# Fitting a minibinder to an arginine-rich site

How does a small helical protein grip a surface crowded with positive charge? This site, on a CoA-binding domain-containing protein from Sphaerotilus hippei, mixes flexible arginines with exposed loop backbone and a nonpolar patch. A binder must compensate for the water it strips from the polar groups while fitting the hydrocarbon beside them.

Target sequence: MPRTVAVVGLSDRASRPSHRVATYLREAGWTVVPVHPLLQTWEGLPCWPDLDQVPVPIDVVDVFRRTEDVLPVARAAVRIGARCLWQQQGVVNTEADRLARAAGLLSVMDRCLLVDHARRLA

Starting minibinder, 87 residues: NPDRFRSRNERLDALLDELFNFAERLLRNPSPDSARRFERYAEDFMERFERILEEDGEYDDDEYSDEDYEFEARQSIQIYYDLLRNR

The predicted pose of the binder on its target:
């Protein structure tokens, strides 16, 4: 089944990890929902300023933010009823992890969604 | 020196672009030693990147801080290394 991923904190520069991961997922058939406070569009897609304004259901919230910035995103992921909080490689907020799990979300820390997805298809 | 006409942040961005371009070249041209080659490049990259971060940055950009640059550089290295190691 196709999945919908909100990529929080993604870059508009093609040479950055968040852009590469989002592009990979889009090419792999995911519905990518860009979330960034200052971007209006991303690769021709609407970009939403925060998770609360996203107008579609989200399966995975993929977080490209510094650890100290993750908890508000985790709270929003719970509020909107996401199925999974995914803290990208290099992102480890244990309070956000506990909050998401307590609310019934799947919770992943310090892993790259691109790497894990590509490995499953090999 | 063309770097004399770039801001500090433009130079940091250029280094991040170089890191990406090197990783992508290795991914397109597979070799058993690609991950180790990338690791050695990344060590040199980090030294150069940190040196630029330590230059006179008396005015932080609230939108994209030195901490954001540090985070993105280290995250880039980890992701590209894992891509090269796991293919």

All structures and binding effects here were predicted by computation, not observed in experiments. Each variant was made from the baseline, the best design up to that point, and compared with it.

## 1. F20H

Phe20, in binder helix 1, packed against target Ser15. For the F20H variant, predicted affinity fell. His20 still touched Ser15, and binder Tyr80 gained contact with target Arg20, so the contacts did not explain the loss. A more polar ring may have been costlier to bury.

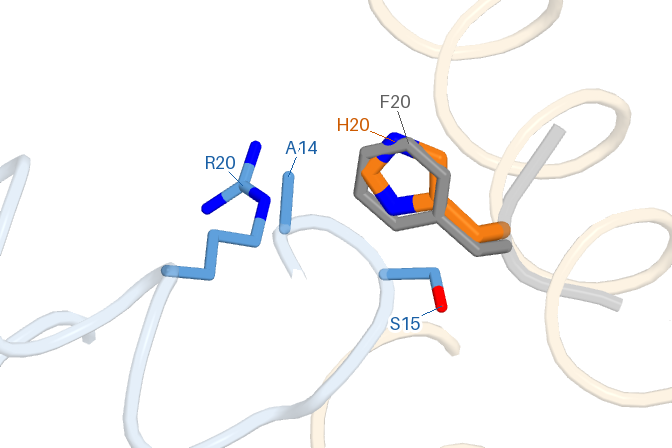
F20H near target Ala14, Ser15 and Arg20, with the old side chain gray, the new one orange and target residues blue. Only one of the repeated predictions is pictured each time, with dashes for its possible hydrogen bonds; a bond that most other predictions lack is treated as absent in the text.

## 2. D68Q+E72W+Q78K

In binder helix 3, Asp68 and Glu72 formed salt bridges with target Arg66 and Arg16, respectively, while Gln78 lay against target Gln89. The modelled consequence for complex formation was a large loss. No reliable binding pose emerged. Removing two acids and adding a lysine probably suited the arginines poorly.

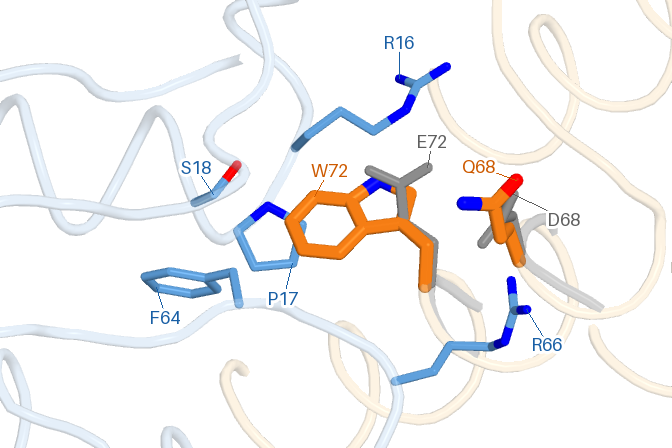
E72W and D68Q laid onto the baseline pose, near target Arg16, Pro17 and Arg66.

## 3. D17E+Q75Y+N86D

Binder Asp17 engaged target Ser15 and Arg16. In helix 3, Gln75 touched target Phe64 and hydrogen-bonded to the Gln89 backbone, and Asn86 hydrogen-bonded to target Arg119. The computed verdict was strongly detrimental. The binder could not be placed with confidence. Tyrosine may have been too bulky at position 75, but its effect was not isolated.

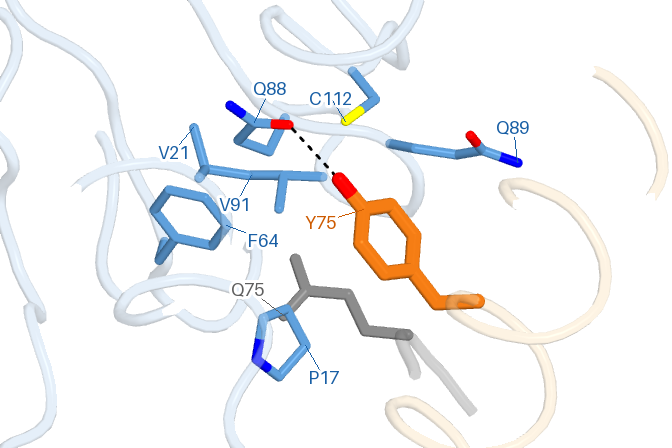
Q75Y among target Pro17, Phe64, Gln88 and Gln89.

## 4. F71L

Phe71, in binder helix 3, rested on target loop residues Arg65, Arg66 and Val91. With F71L, predicted affinity rose sharply, and this variant became the baseline.

Leu71 sat against target Gly90 instead. Binder Gln75 gained packing with target Gln89, and Phe20 with target Ala14, although other contacts lapsed, including the hydrogen bond from binder Asp82 to Gln89. The smaller side chain plausibly let the helix settle more comfortably against these loops.

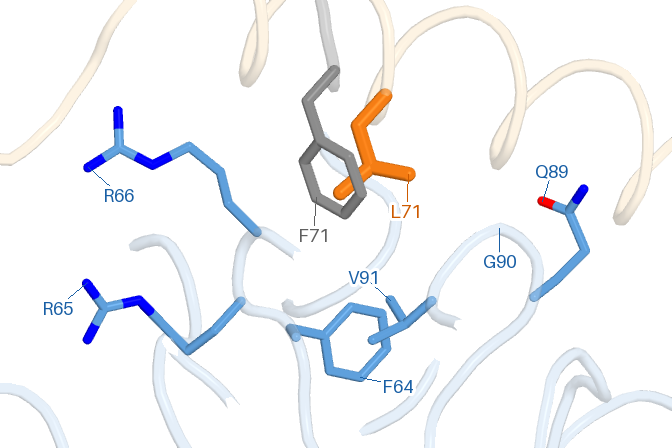
F71L beside target Arg65, Arg66, Gly90 and Val91.

## 5. S65H+E72D+I79V

Binder loop residue Ser65 hydrogen-bonded to target Arg66, Glu72 engaged target Arg16 and Pro17, and Ile79 touched target Cys112. The predicted effect on complex formation was a large loss. Yet all those contacts survived, and Val79 added target Val115. Shortening two helix side chains may have worsened the fit, but the contacts gave no clear cause.

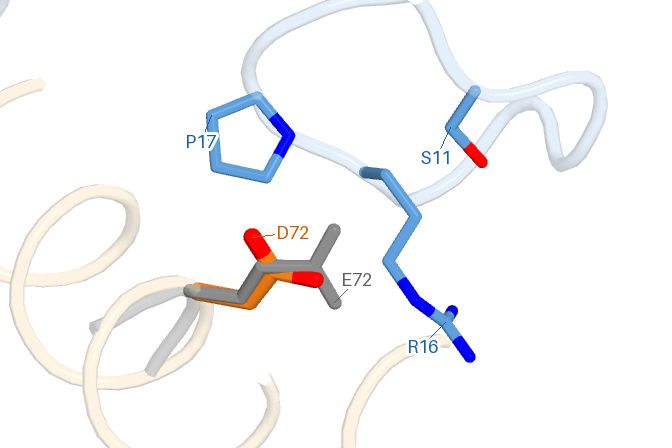
E72D beside target Ser11, Arg16 and Pro17.

## 6. E67T

Glu67, early in binder helix 3, lay near a like charge, target Glu68. The modelled verdict on E67T was detrimental. Thr67 made no lasting target contact, and binder Ser65 and Asp68 lost their polar links to target Arg66. Disturbing these neighbours may have outweighed any relief from repulsion.

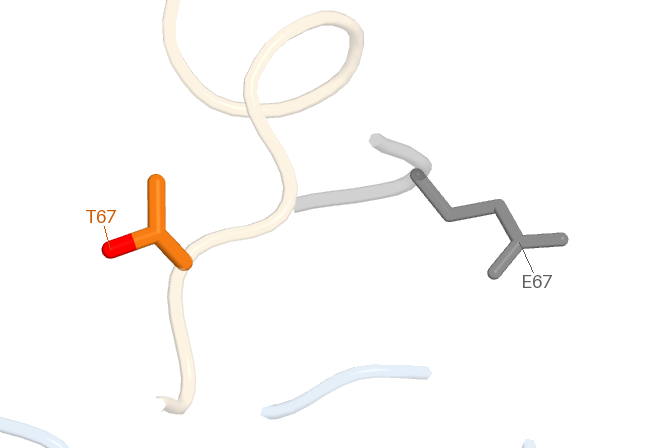
E67T, with the baseline binder laid onto the new pose and no target residue close enough to draw.

## 7. E24Y+L71I+Q75L

Binder Glu24 paired with target Arg20, Leu71 touched target Gly90, and Gln75 nestled among target Pro17, Phe64 and Gln89. Predicted affinity fell steeply. No dependable complex was obtained. A leucine side chain cannot reproduce glutamine's hydrogen bond to the target backbone, though the removed acid or the branching of isoleucine could also have mattered.

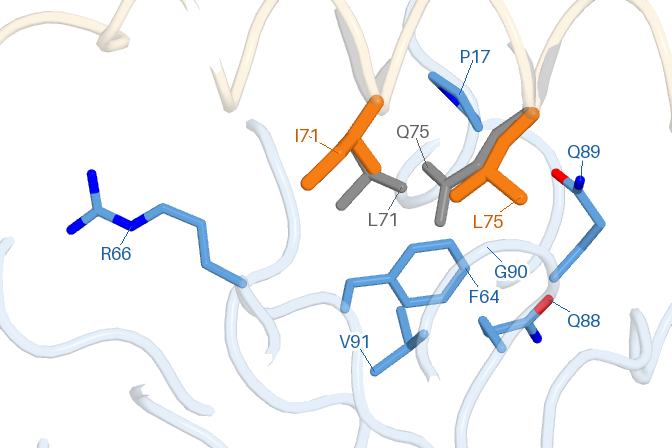
Q75L and L71I laid onto the baseline pose, near target Phe64, Gln89 and Gly90.

## 8. E72I+L83W+N86D

Binder Glu72 paired with target Arg16, Leu83 covered target Leu114 and Val115, and Asn86 grazed target Arg119. The computed consequence for binding was a large loss. Trp83 reached target Arg20 and Tyr24 but left Val115, and Asp86 formed a salt bridge with Arg119. Target Arg16 lost its bridges to binder positions 17 and 72, perhaps a greater cost than the new contacts could repay.

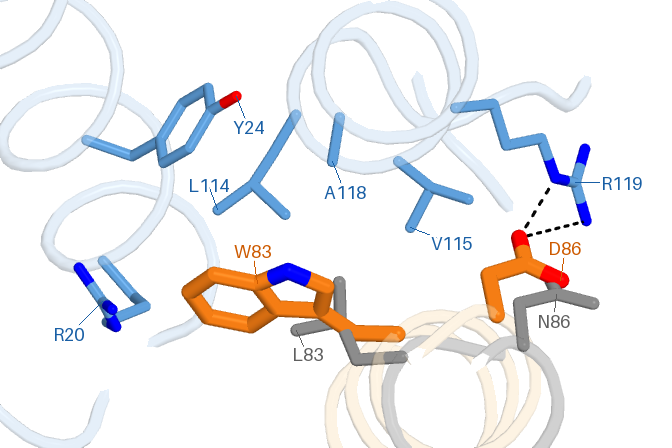
L83W and N86D near target Arg20, Tyr24, Leu114 and Arg119.

## 9. E67Y

In the baseline, binder Glu67 still lay near target Glu68. The predicted verdict on E67Y was detrimental. Tyr67 found no steady partner, and binder Arg8 approached the like charges of target Arg13 and Arg16. As with threonine, removing an apparent repulsion seemed to unsettle the interface elsewhere.

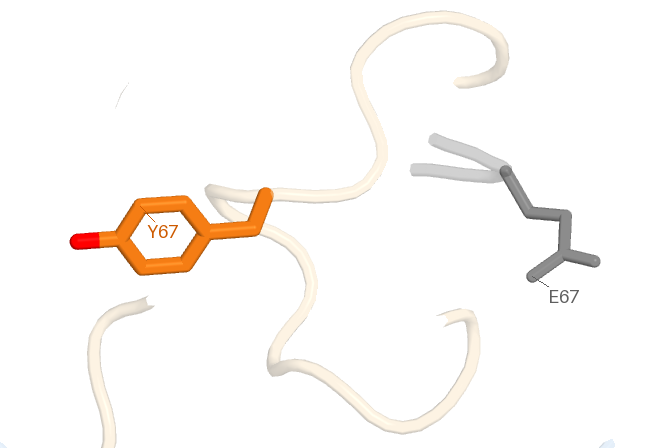
E67Y, with the baseline binder laid onto the new pose and no target residue within drawing range.

## 10. R74V+S76P+D82E

Along binder helix 3, Arg74 brushed target Gln89, Ser76 brushed target Ser15 and Pro17, and Asp82 touched target Val115 while pairing with Arg119. Expected affinity dropped sharply. The pose was left uncertain. Proline, which lacks the amide hydrogen a helix needs, was a likely but unproven culprit.

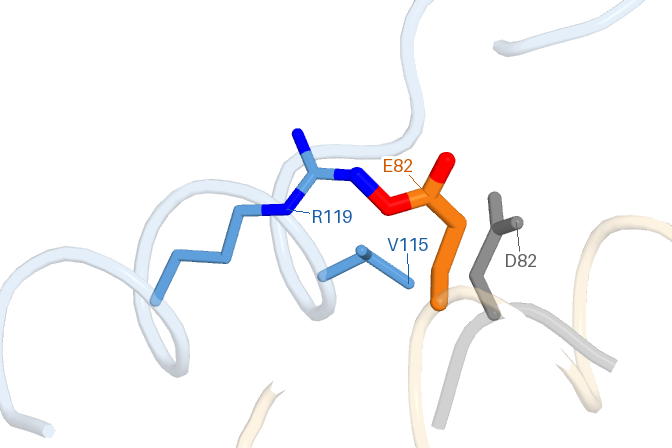
D82E beside target Val115 and Arg119.

## 11. E72I

Binder Glu72 lay against target Arg16 and Pro17, forming a salt bridge with the arginine. The modelled effect of E72I on complex formation was a large loss. This substitution alone left no trustworthy pose, suggesting that the carboxylate helped anchor helix 3. Charge might not be the whole requirement, since Asp72 had kept the bridge in the unsuccessful variant 5.

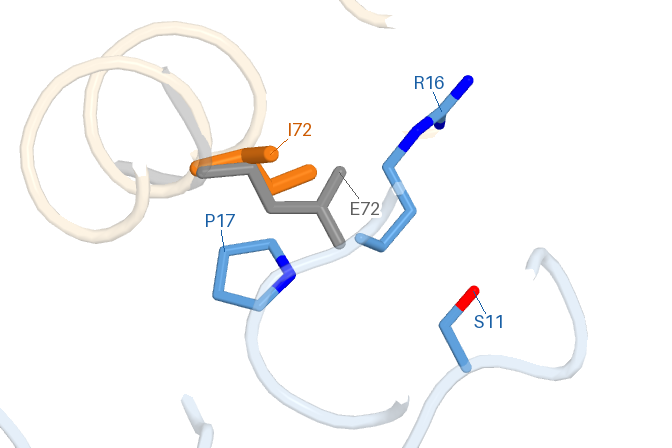
E72I laid onto the baseline pose, near target Ser11, Arg16 and Pro17.

## 12. L16I+E24T+I79F

Binder Leu16 leaned on target Arg16, Glu24 paired with target Arg20, and Ile79 met target Cys112. The computed verdict was detrimental. Ile16 kept its contact and Phe79 spread across target Pro17, Arg20, Cys112 and Leu114, but Thr24 had no stable partner. Either the missing salt bridge or crowding by the ring could have offset the wider packing.

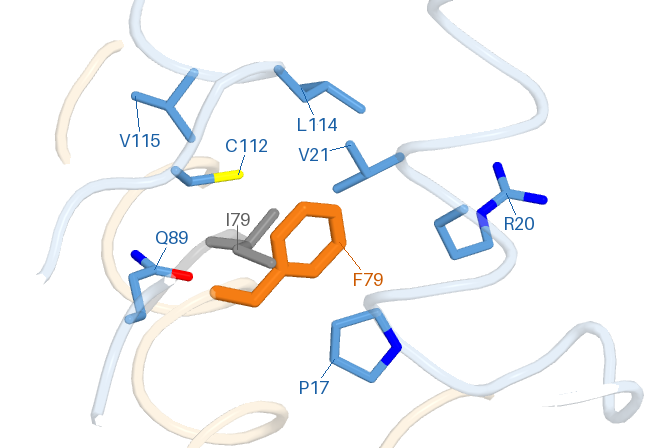
I79F among target Pro17, Arg20, Cys112 and Leu114.

## 13. Y64Q+I79M+N86L

Binder loop residue Tyr64 skimmed target Arg16, Ile79 touched target Cys112, and Asn86 only just reached target Arg119. Predicted affinity rose, and all three substitutions joined F71L in the baseline.

Gln64 hydrogen-bonded to Arg16, Met79 reached target Arg20 as well as Cys112, and Leu86 rested on target Ala118 and Arg119. Arginine offers a hydrocarbon stem as well as a charged tip, which may explain why flexible methionine and nonpolar leucine suited this surface. No single substitution could be credited.

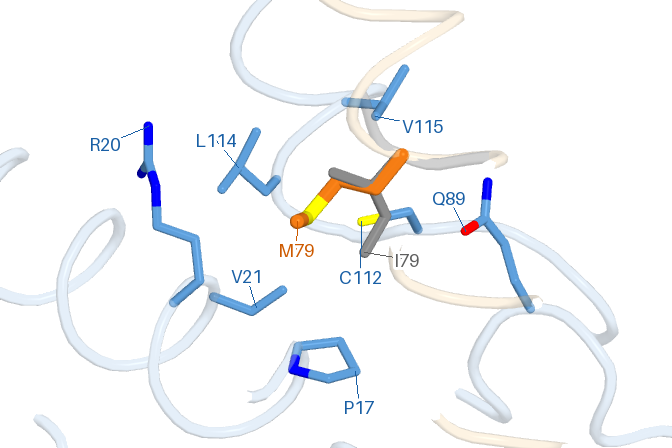
I79M among target Pro17, Arg20, Cys112 and Val115.

## 14. D17S+E72W+D82Q

Binder Asp17 hydrogen-bonded to target Ser15, Glu72 paired with target Arg16, and Asp82 engaged target Gln89 and Val115. The predicted consequence for binding was a loss. Gln82 preserved its contacts, while Ser17 scarcely reached Ser15. Trp72 packed on target Arg16 and Pro17 without a salt bridge, again suggesting that packing could not replace the acid.

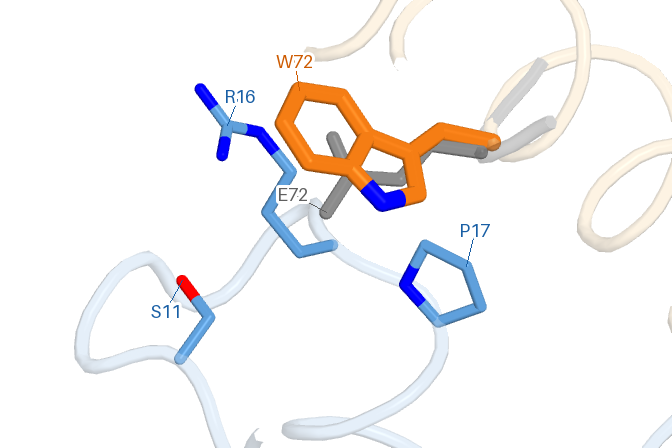
E72W beside target Ser11, Arg16 and Pro17.

## 15. L16I+F20A+Q78A

Binder Leu16 touched target Arg16, Phe20 covered target Ala14 and Ser15, and Gln78 met target Gln89. The modelled verdict was inconsequential, and the baseline stayed. Each new side chain kept a contact, and binder Asp17 regained a salt bridge to Arg16. Unless the changes compensated for one another, the ring at position 20 was dispensable, and the earlier histidine penalty reflected something other than reduced size.

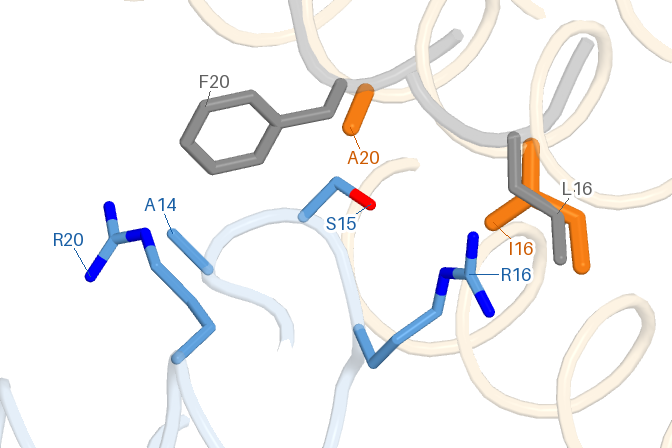
F20A and L16I near target Ala14, Ser15 and Arg16.

## 16. L71I+Q75R+Y80L

Binder Leu71 lay on target Arg66 and Gly90, Gln75 hydrogen-bonded to the target Gln89 backbone, and Tyr80 grazed target Arg20. Computed affinity fell sharply. No convincing pose was found. Arg75 probably brought unwelcome bulk and positive charge, although L71I, shared with variant 7, remained a suspect too.

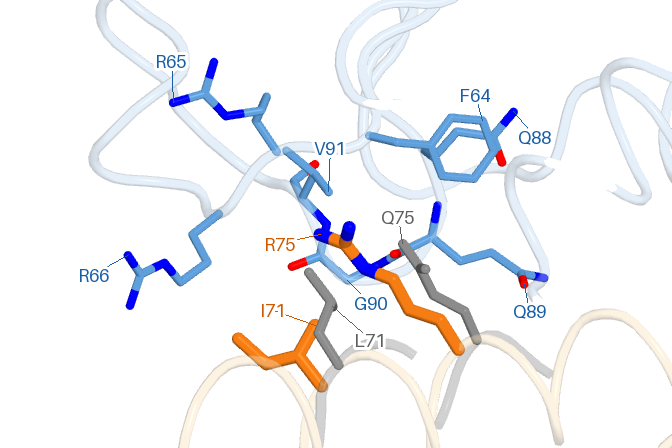
Q75R and L71I laid onto the baseline pose, near target Phe64, Arg66, Gln89 and Gly90.

## 17. E24A+Q75T+L86E

Binder Glu24 paired with target Arg20, Gln75 contacted target Pro17, Phe64 and Gln89, and Leu86 covered target Ala118 and Arg119. The expected effect on complex formation was a large loss. Thr75 kept the backbone hydrogen bond but packed only on Pro17, Ala24 lost the salt bridge, and Glu86 touched Arg119 without forming one. That hydrogen bond apparently could not make up for the combined losses.

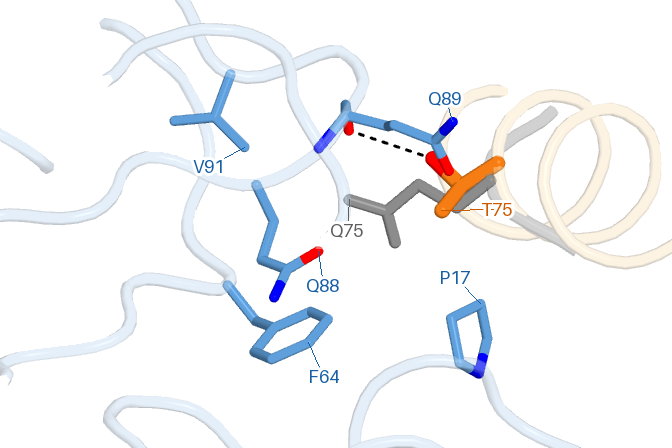
Q75T among target Pro17, Phe64 and Gln89.

## 18. D62P+S65T+S76N

In the binder loop, Asp62 had no regular partner and Ser65 brushed target Arg66, while in helix 3 Ser76 skimmed target Ser15 and Pro17. The predicted verdict was inconsequential, so nothing was carried forward. Thr65 hydrogen-bonded to Arg66 and Asn76 to the Ser15 backbone, but binder Gln64 lost its bond to target Arg16. Gains and losses may have cancelled.

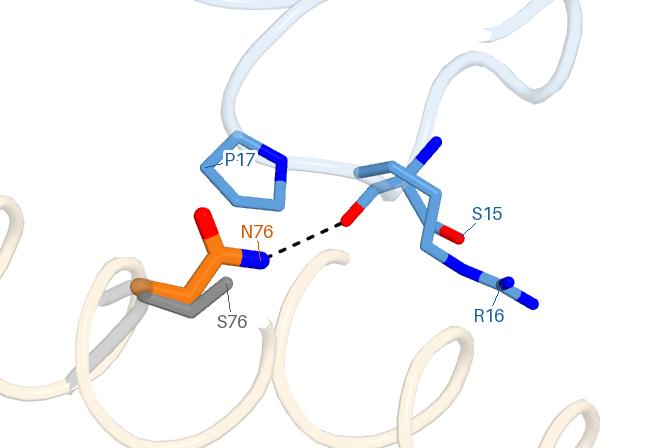
S76N beside target Ser15, Arg16 and Pro17.

## 19. L16I

Leu16, in binder helix 1, rested against target Arg16. For the L16I variant, predicted affinity stayed level, and the baseline was retained. Ile16 kept that contact and added target Ser15, suggesting that either isomer could supply the nonpolar surface here.

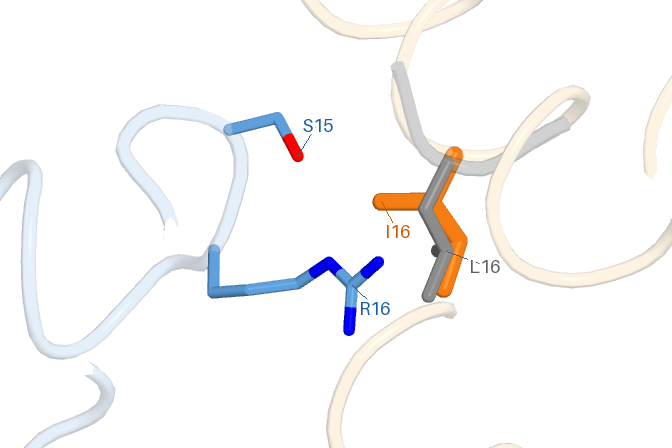
L16I beside target Ser15 and Arg16.

## What the target wanted from a binder

The best design was variant 13, carrying Y64Q+F71L+I79M+N86L. It had a confidently modelled interface and was predicted to bind far better than the starting design.

Final sequence: NPDRFRSRNERLDALLDELFNFAERLLRNPSPDSARRFERYAEDFMERFERILEEDGEYDDDEQSDEDYELEARQSIQMYYDLLRLR

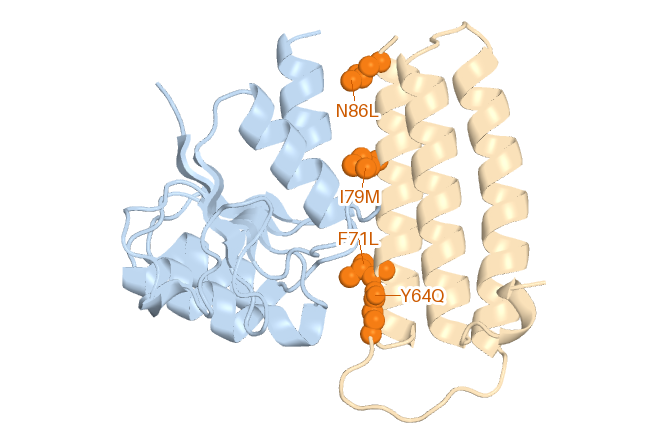
The final complex, with the target pale blue, the binder pale orange and the side chains of Y64Q+F71L+I79M+N86L as orange spheres.

The predictions favored an interface carried mainly by binder helix 3. The clearest evidence came from single substitutions: leucine over phenylalanine at position 71, against target Gly90; glutamate at 72, paired with target Arg16; and glutamate at 67, which in the final design joined Asp68 in pairing with target Arg66.

Combined substitutions supported glutamine at 75, for both packing and a hydrogen bond to the target Gln89 backbone. They also favored Met79, Leu83 and Leu86 along the target's nonpolar patch and arginine stems, Gln64 near target Arg16, and Glu24 opposite target Arg20. Binder position 16 tolerated isoleucine, and position 20 appeared to accept alanine but not histidine.

The predictions argued against removing the acids at 67 and 72 and, less directly, against replacing Gln75 or putting proline inside helix 3. Extra contacts from large aromatic side chains did not rescue the variants that gave up a salt bridge.